The target was a BolA-like protein from a fungus of the class Agaricomycetes, and the binder was a nanobody directed at a site where a helical surface adjoins a loop and a β-strand. No binding was measured, and every structure and outcome described here is a prediction.

The target sequence, possibly one domain of the protein, was: MLALRRLFPATARSFSTTAQRRSAPAAKASPSPPVLSEGEQIIHDKLAAKFSPSQLLVQDVSGGCGTFYAITISSNAFKGLPIVKQHKLVTETLKSDIEGFHGLQIKTIAT

The starting nanobody was: EVQLLESGGGEVQPGGSLRLSCAASGFTVSDYSMSWYRQAPGKQREWVSTITLVGNTFYAESVKGRFTISRDNAKNTLYLQMSSLRAEDTAVYYCAKLPAGVLWRGEDYVDYWGQGTLVTVKP

Here is the predicted structure of the unmutated complex.
């Protein structure tokens, strides 16, 4: 719950072409959303297709090595399920992908 | 009220086999990722193997092909089948429970540890 939780992205959809709200270089264009790595894209697309999420964040937290991912996913597919069942659904969807990982942290939100 | 009770340790000859058990109470083993760690005298505790809540298994390189992690959900028990044992496998072996949503690797993420069971491989 230590270093892994600190790597959880705070604002995946706050990026735009305008200057950041609190940034000192407010006149510069705001950062665009980071381009997903190939590994992040594969995971994102699978979860998007399976759960039709209202929010989905996938981040490689292994420094670009593609071996440890943090996932936050909000979906009404999780409504009424205990948290363990929500995690099982996500893990089952990614079952073949996680064989190449060294770690995975999942946060699910029922909406 | 979470408890993890390891058993099955003992002395074994090189090339031998041993099966460790970890009886769990206070939670359902199949709802979480579960791991084995080991600590040789004077060394840091190291990760050995993990089984995820959906059944994927992972092994440290030093034990691949020799060790098998498994669970019996009816008995709420985690196992480590060890074969082709070597002197360097001598250690105290610990059962570990990972918290919800965490699937493996790095002892920083373990929320409950067992007491450990000693495995000694005689030279």

Residues are numbered sequentially along each chain, not by an antibody scheme. In the starting complex, CDR1 of the nanobody met Val84 and Lys88 on the target's helical surface, and CDR2 continued along it from Lys88 to Glu99. CDR3 lay against target His102 and Gly103 and formed backbone hydrogen bonds with Leu104 and Ile106 of the target's strand. Each variant carried one mutation in the nanobody and was compared with the template, the best design up to that point.

The first mutation, Asn56Ser, shortened a CDR2 residue that hydrogen-bonded to the backbone of target Lys95 and rested against Ile98. Predicted binding was essentially unchanged, and the starting design remained the template. Serine only grazed those two residues, which suggested that the asparagine's contacts had contributed little net benefit.

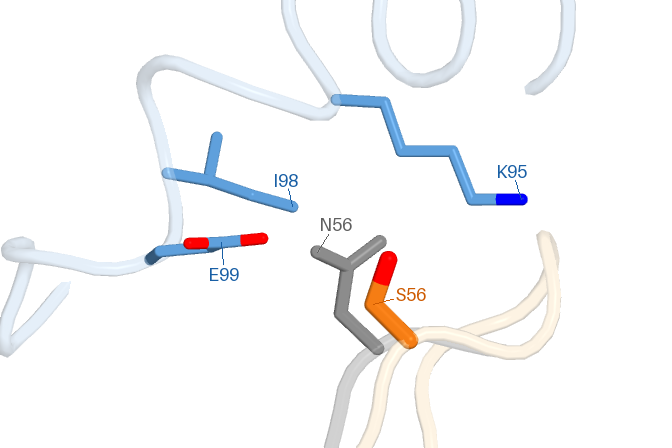
Asn56Ser near target Lys95, Ile98 and Glu99, with the old side chain in gray, the new one in orange and target residues in blue. These views use one predicted model apiece and draw its polar contacts as dashes; the discussion ignores those that don't recur across predictions.

Val54Leu altered a CDR2 residue that lay against target Thr91, Glu92 and Lys95 and made a backbone hydrogen bond to Lys95. The variant ranked far lower. No reliable binding pose emerged, so contacts could not explain the loss, although moving the side chain's branch point one carbon outward may have spoiled the fit.

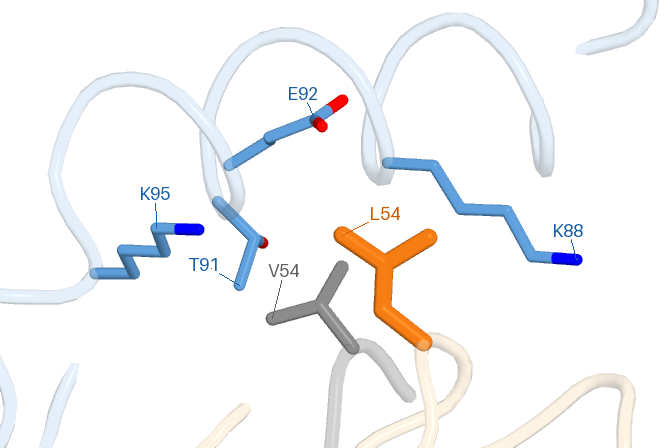
Val54Leu beside target Lys88, Thr91, Glu92 and Lys95.

Val54Thr kept the shape of the same valine, set against target Thr91, Glu92 and Lys95, but exchanged one methyl group for a hydroxyl. Predicted binding was greatly reduced, and the nanobody could not be placed with confidence. Since the two side chains are nearly the same size, the position probably needed a nonpolar surface.

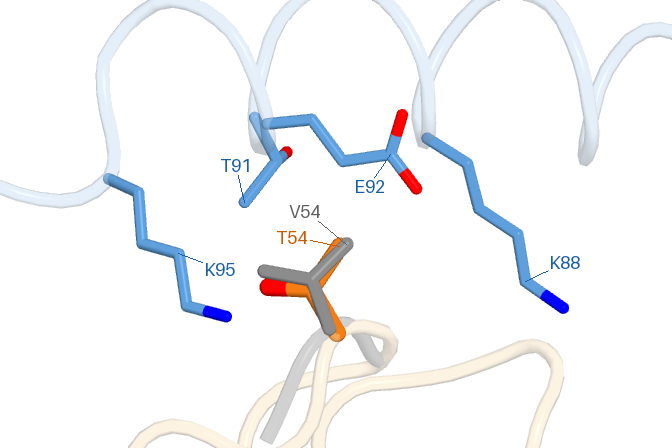
Val54Thr with target Lys88, Thr91, Glu92 and Lys95.

Val54Ile added one carbon to the valine on this helical patch. It came out ahead in the prediction and became the template. Isoleucine retained the packing against target Thr91, Glu92 and Lys95 and also reached Lys88, although the backbone hydrogen bond was gone. Of the three replacements, it alone was both nonpolar and β-branched, which probably preserved valine's fit while covering more of the hydrocarbon portions of the target's side chains.

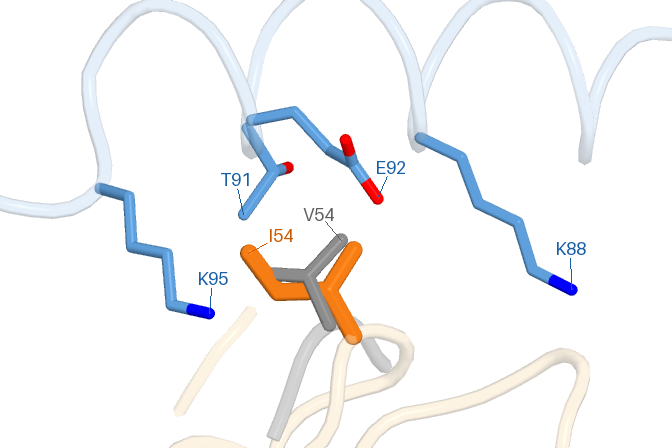
Val54Ile against target Lys88, Thr91, Glu92 and Lys95.

Asn56Gln lengthened the asparagine, which in the new template touched only target Ile98. Predicted binding improved, and the mutation was carried forward with Ile54. Glutamine gave up Ile98 but lay along target Lys95 and hydrogen-bonded to its backbone. The extra methylene plausibly let the amide reach that backbone comfortably while adding some packing.

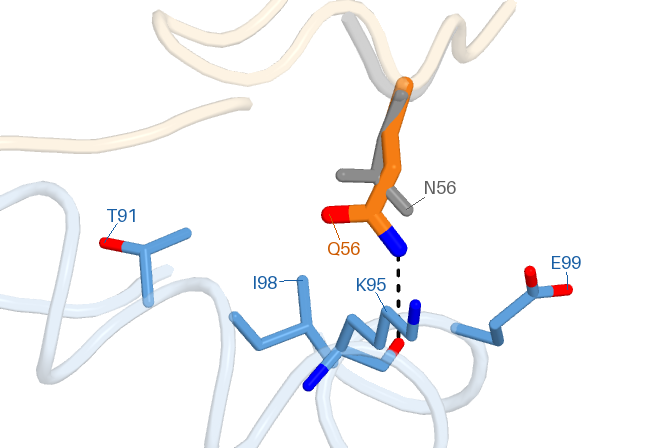
Asn56Gln among target Thr91, Lys95, Ile98 and Glu99.

In CDR3, Trp104Ser removed a large aromatic ring that had rested on target His102 and Gly103. This variant ranked higher and became the template, now with three mutations. Serine contacted target Phe68 instead. Why a smaller residue helped was not evident from the contacts, though the tryptophan may have crowded CDR3 where it met the target's strand.

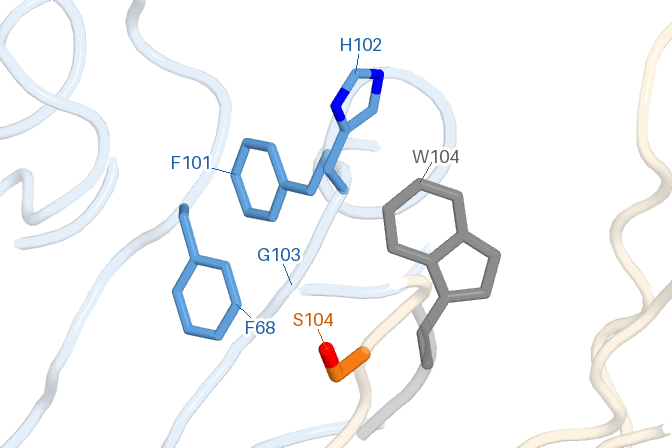
Trp104Ser with target Phe68, Phe101, His102 and Gly103.

Asp31Pro replaced the CDR1 aspartate that touched target Val84 and formed a salt bridge with Lys88. By the model, the variant was far less likely to bind, and it had no dependable pose. Proline removed the negative charge and also restricted the backbone, and either change could have been responsible.

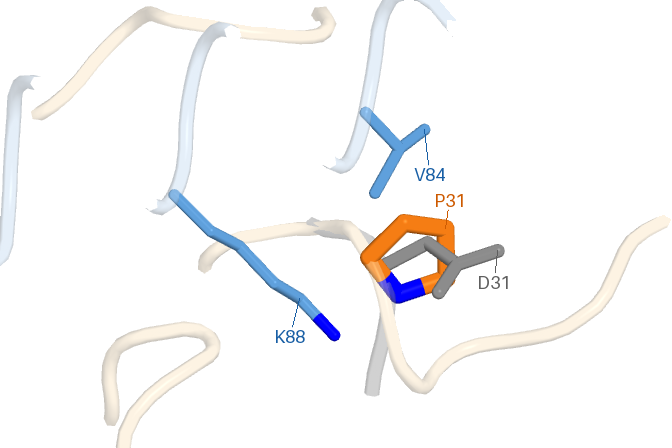
Asp31Pro, laid onto the earlier design's pose, near target Val84 and Lys88.

Gly101Phe placed an aromatic side chain on a CDR3 residue whose backbone hydrogen-bonded to target His87 and to the backbone of Ile106. The variant came out behind in the prediction. Phenylalanine kept the Ile106 bond and leaned on His87, but the hydrogen bond to that histidine disappeared. Nanobody Leu103 also gained a contact with target Thr91. The added packing apparently did not make up for the close backbone approach that glycine allowed.

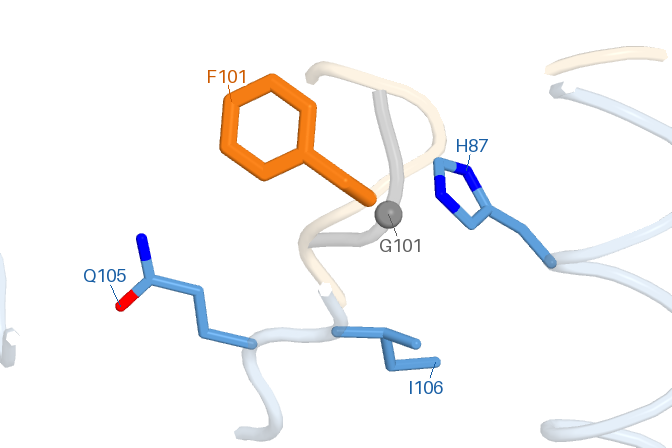
Gly101Phe beside target His87, Gln105 and Ile106.

Asp31Lys reversed the charge of the aspartate that paired with target Lys88 and lay against Val84. Predicted binding fell sharply. The new lysine still touched Val84 but could not form the salt bridge, pointing to the lost charge pair, perhaps compounded by repulsion from Lys88, as the cause.

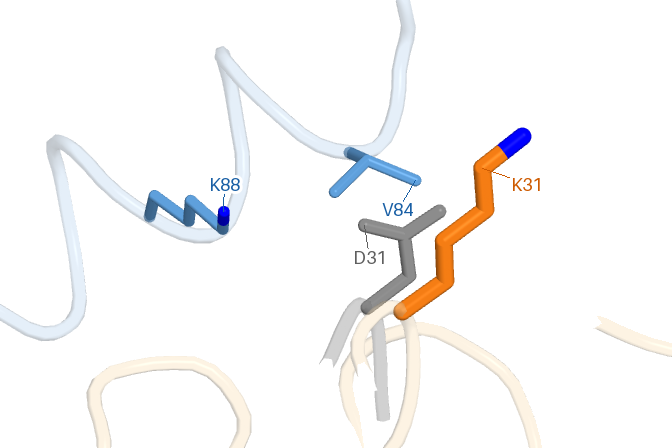
Asp31Lys with target Val84 and Lys88.

Gly101Met introduced a flexible side chain at the glycine that bonded to target His87 and Ile106. It ranked far below the template. Methionine packed against target His87, Ile106 and Lys107 and kept the backbone bond to Ile106. However, the His87 hydrogen bond was lost, as was the salt bridge from nanobody Asp31 to target Lys88. That second loss may explain why methionine cost more than phenylalanine.

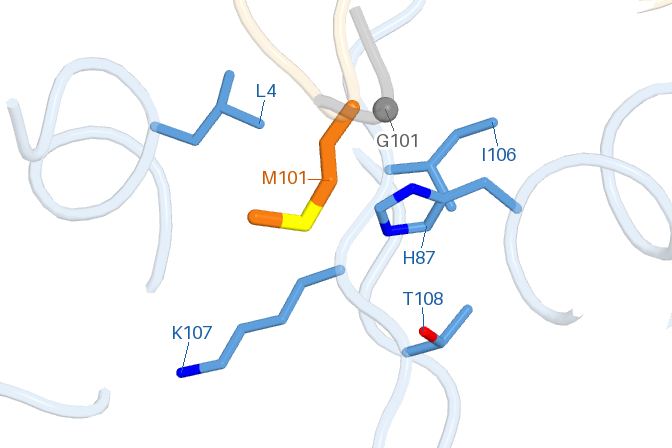
Gly101Met among target Leu4, His87, Ile106, Lys107 and Thr108.

Further along CDR3, Tyr109His changed a ring that leaned on target Phe68. Predicted binding stayed about the same, and the template was retained. Histidine preserved that contact and added a hydrogen bond to target Gln105, which may have done little more than replace bonds to water.

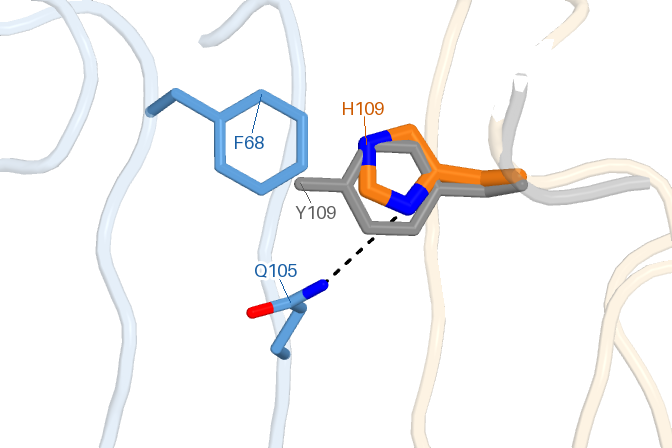
Tyr109His next to target Phe68 and Gln105.

Leu53Asp put a charge in place of a CDR2 leucine that lay across target His87, Lys88 and Thr91. The variant ranked about level with the template and was not adopted. Aspartate lost His87, stayed against Lys88 and Thr91, and hydrogen-bonded to Thr91, so a polar interaction seemed to offset the loss of nonpolar surface.

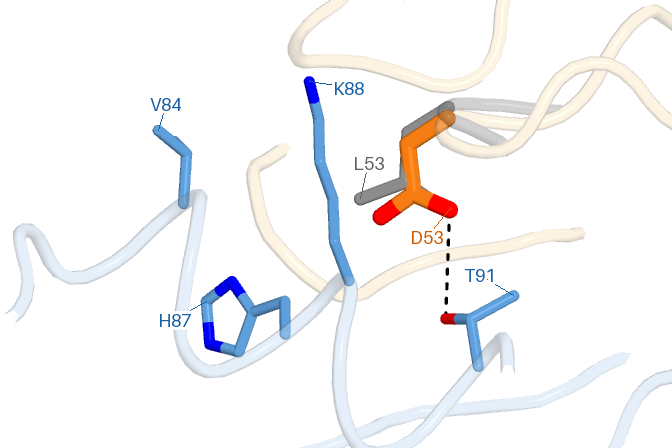
Leu53Asp with target Val84, His87, Lys88 and Thr91.

Tyr109Asp exchanged the tyrosine on target Phe68 for a short acidic residue. The prediction hardly moved, and the tyrosine stayed. Aspartate made only glancing contact with target Phe68 and Gln105, implying that the aromatic packing was dispensable.

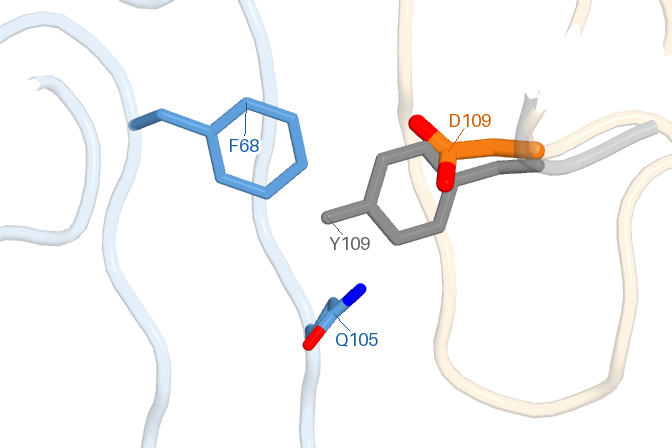
Tyr109Asp near target Phe68 and Gln105.

Tyr109Gln substituted a neutral amide for the same ring beside target Phe68. By the model, this variant was about as likely to bind as the template, which was kept. Like histidine, glutamine touched Phe68 and hydrogen-bonded to target Gln105. The similar results for three different replacements suggested that position 109 was peripheral.

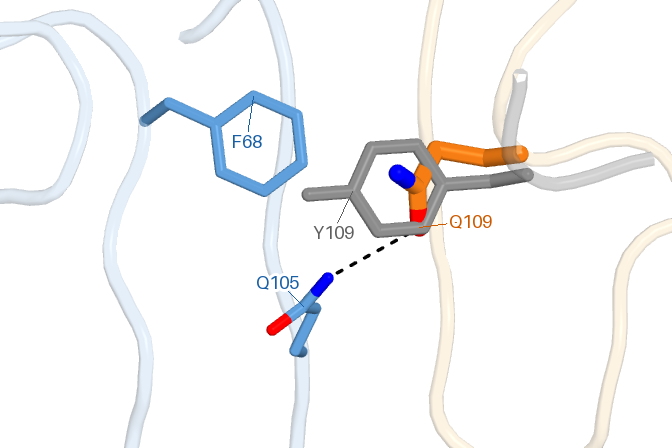
Tyr109Gln alongside target Phe68 and Gln105.

Ser30Gly removed the side chain of a CDR1 residue whose backbone hydrogen-bonded to target Lys88. Predicted binding was effectively unchanged, and the mutation was not carried forward. Glycine made the same bond, as expected of an interaction that needed no side chain.

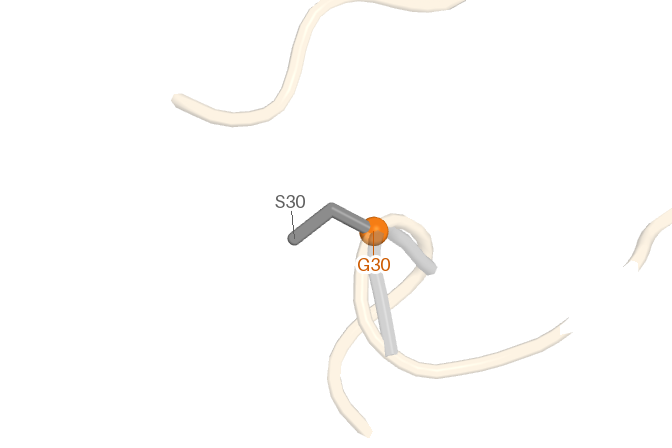
Ser30Gly, with the old binder laid onto the new pose and no target residue close enough to be drawn.

Arg105Gly stripped the side chain from a CDR3 residue that both packed against target His102 and paired with its backbone. The variant came out far behind in the prediction. The backbone bond survived, but the packing vanished and the nanobody shifted on the target. Its Leu103 gained contacts with target Thr91 and Ile106, while its Ser104 left target Phe68 and bonded to the backbone of His102. Arginine had probably helped hold the loop in place, through its packing or by being less flexible than glycine.

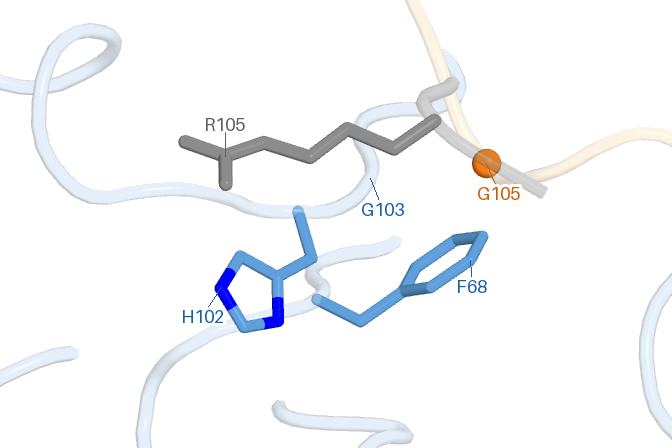
Arg105Gly near target Phe68, His102 and Gly103, with the old binder laid onto the new pose.

Ser30Tyr placed a large ring on the residue whose backbone bonded to target Lys88. It ranked much the same as the template and did not replace it. The bond persisted and tyrosine added no contact, so the side chain probably pointed away from the interface.

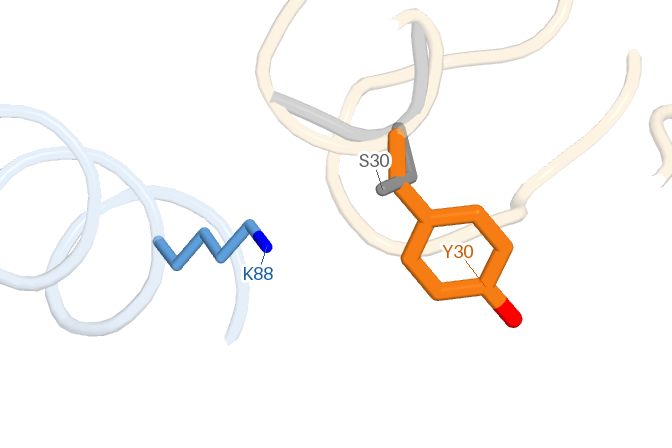
Ser30Tyr beside target Lys88.

Asp31Met substituted an uncharged side chain for the aspartate that met target Val84 and Lys88. Predicted binding was strongly reduced. Methionine kept the Val84 contact, but the salt bridge was absent and the pose moved. Because this happened without a reversed charge or a proline, loss of the salt bridge was the simplest explanation for all three results at position 31.

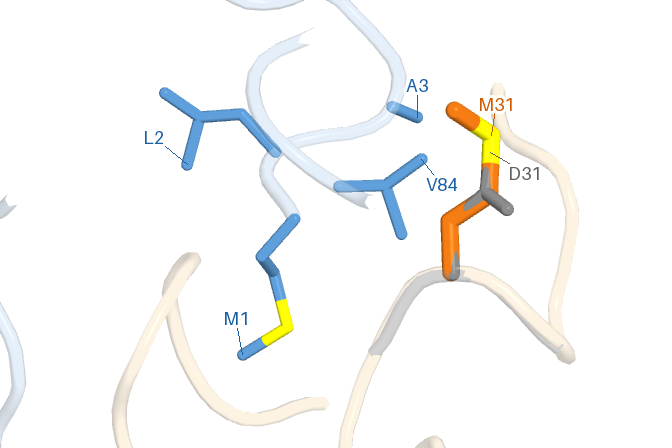
Asp31Met with target Met1, Leu2, Ala3 and Val84, the old binder laid onto the new pose.

Ile54His introduced a polar ring where the template's isoleucine lay against target Lys88, Thr91 and Glu92. The model rated the variant far less likely to bind and gave it no trustworthy pose. Although there were no contacts to interpret, the result agreed with a preference for a nonpolar, β-branched residue here.

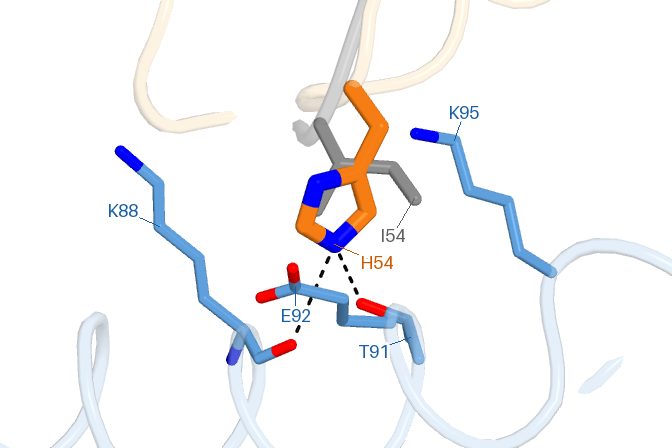
Ile54His near target Lys88, Thr91, Glu92 and Lys95.

The best design overall was Val54Ile/Asn56Gln/Trp104Ser, which ranked far above the starting nanobody and had a confidently predicted interface.

Its sequence was: EVQLLESGGGEVQPGGSLRLSCAASGFTVSDYSMSWYRQAPGKQREWVSTITLIGQTFYAESVKGRFTISRDNAKNTLYLQMSSLRAEDTAVYYCAKLPAGVLSRGEDYVDYWGQGTLVTVKP

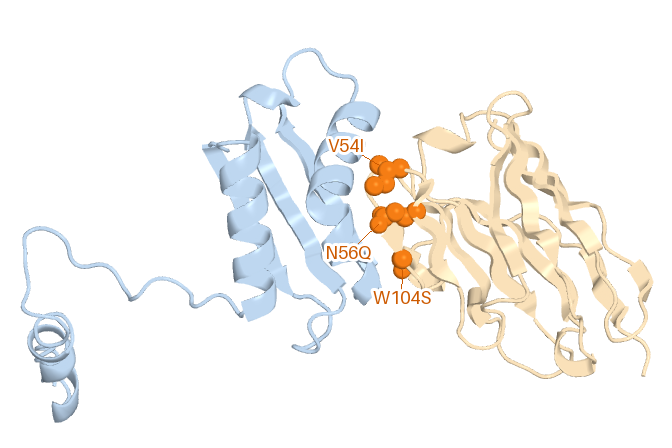
The whole final complex, with the target in pale blue, the binder in pale orange and the side chains changed by Val54Ile/Asn56Gln/Trp104Ser as orange spheres.

Taken together, the predictions favored a binder that held both the helical surface and the neighboring strand. On the helical side, they favored aspartate at nanobody position 31 to pair with target Lys88, isoleucine at 54 to cover target Lys88, Thr91 and Glu92, and glutamine at 56 to reach the backbone of target Lys95. Along the strand and adjoining loop, nanobody residues 101, 103 and 105 paired through their backbones with target Ile106, Leu104 and His102, respectively. This part of CDR3 fared best with glycine at 101, a small serine in place of tryptophan at 104, and arginine retained at 105.

Nanobody positions 30, 53 and 109 tolerated the replacements tried, but extra hydrogen bonds at 53 and 109 brought no predicted gain. The changes to avoid were removing the negative charge at 31, placing a polar or differently branched residue at 54, adding bulk at 101 and reducing 105 to glycine. New contacts did not compensate in the predictions when they came at the expense of the salt bridge or the close fit of CDR3.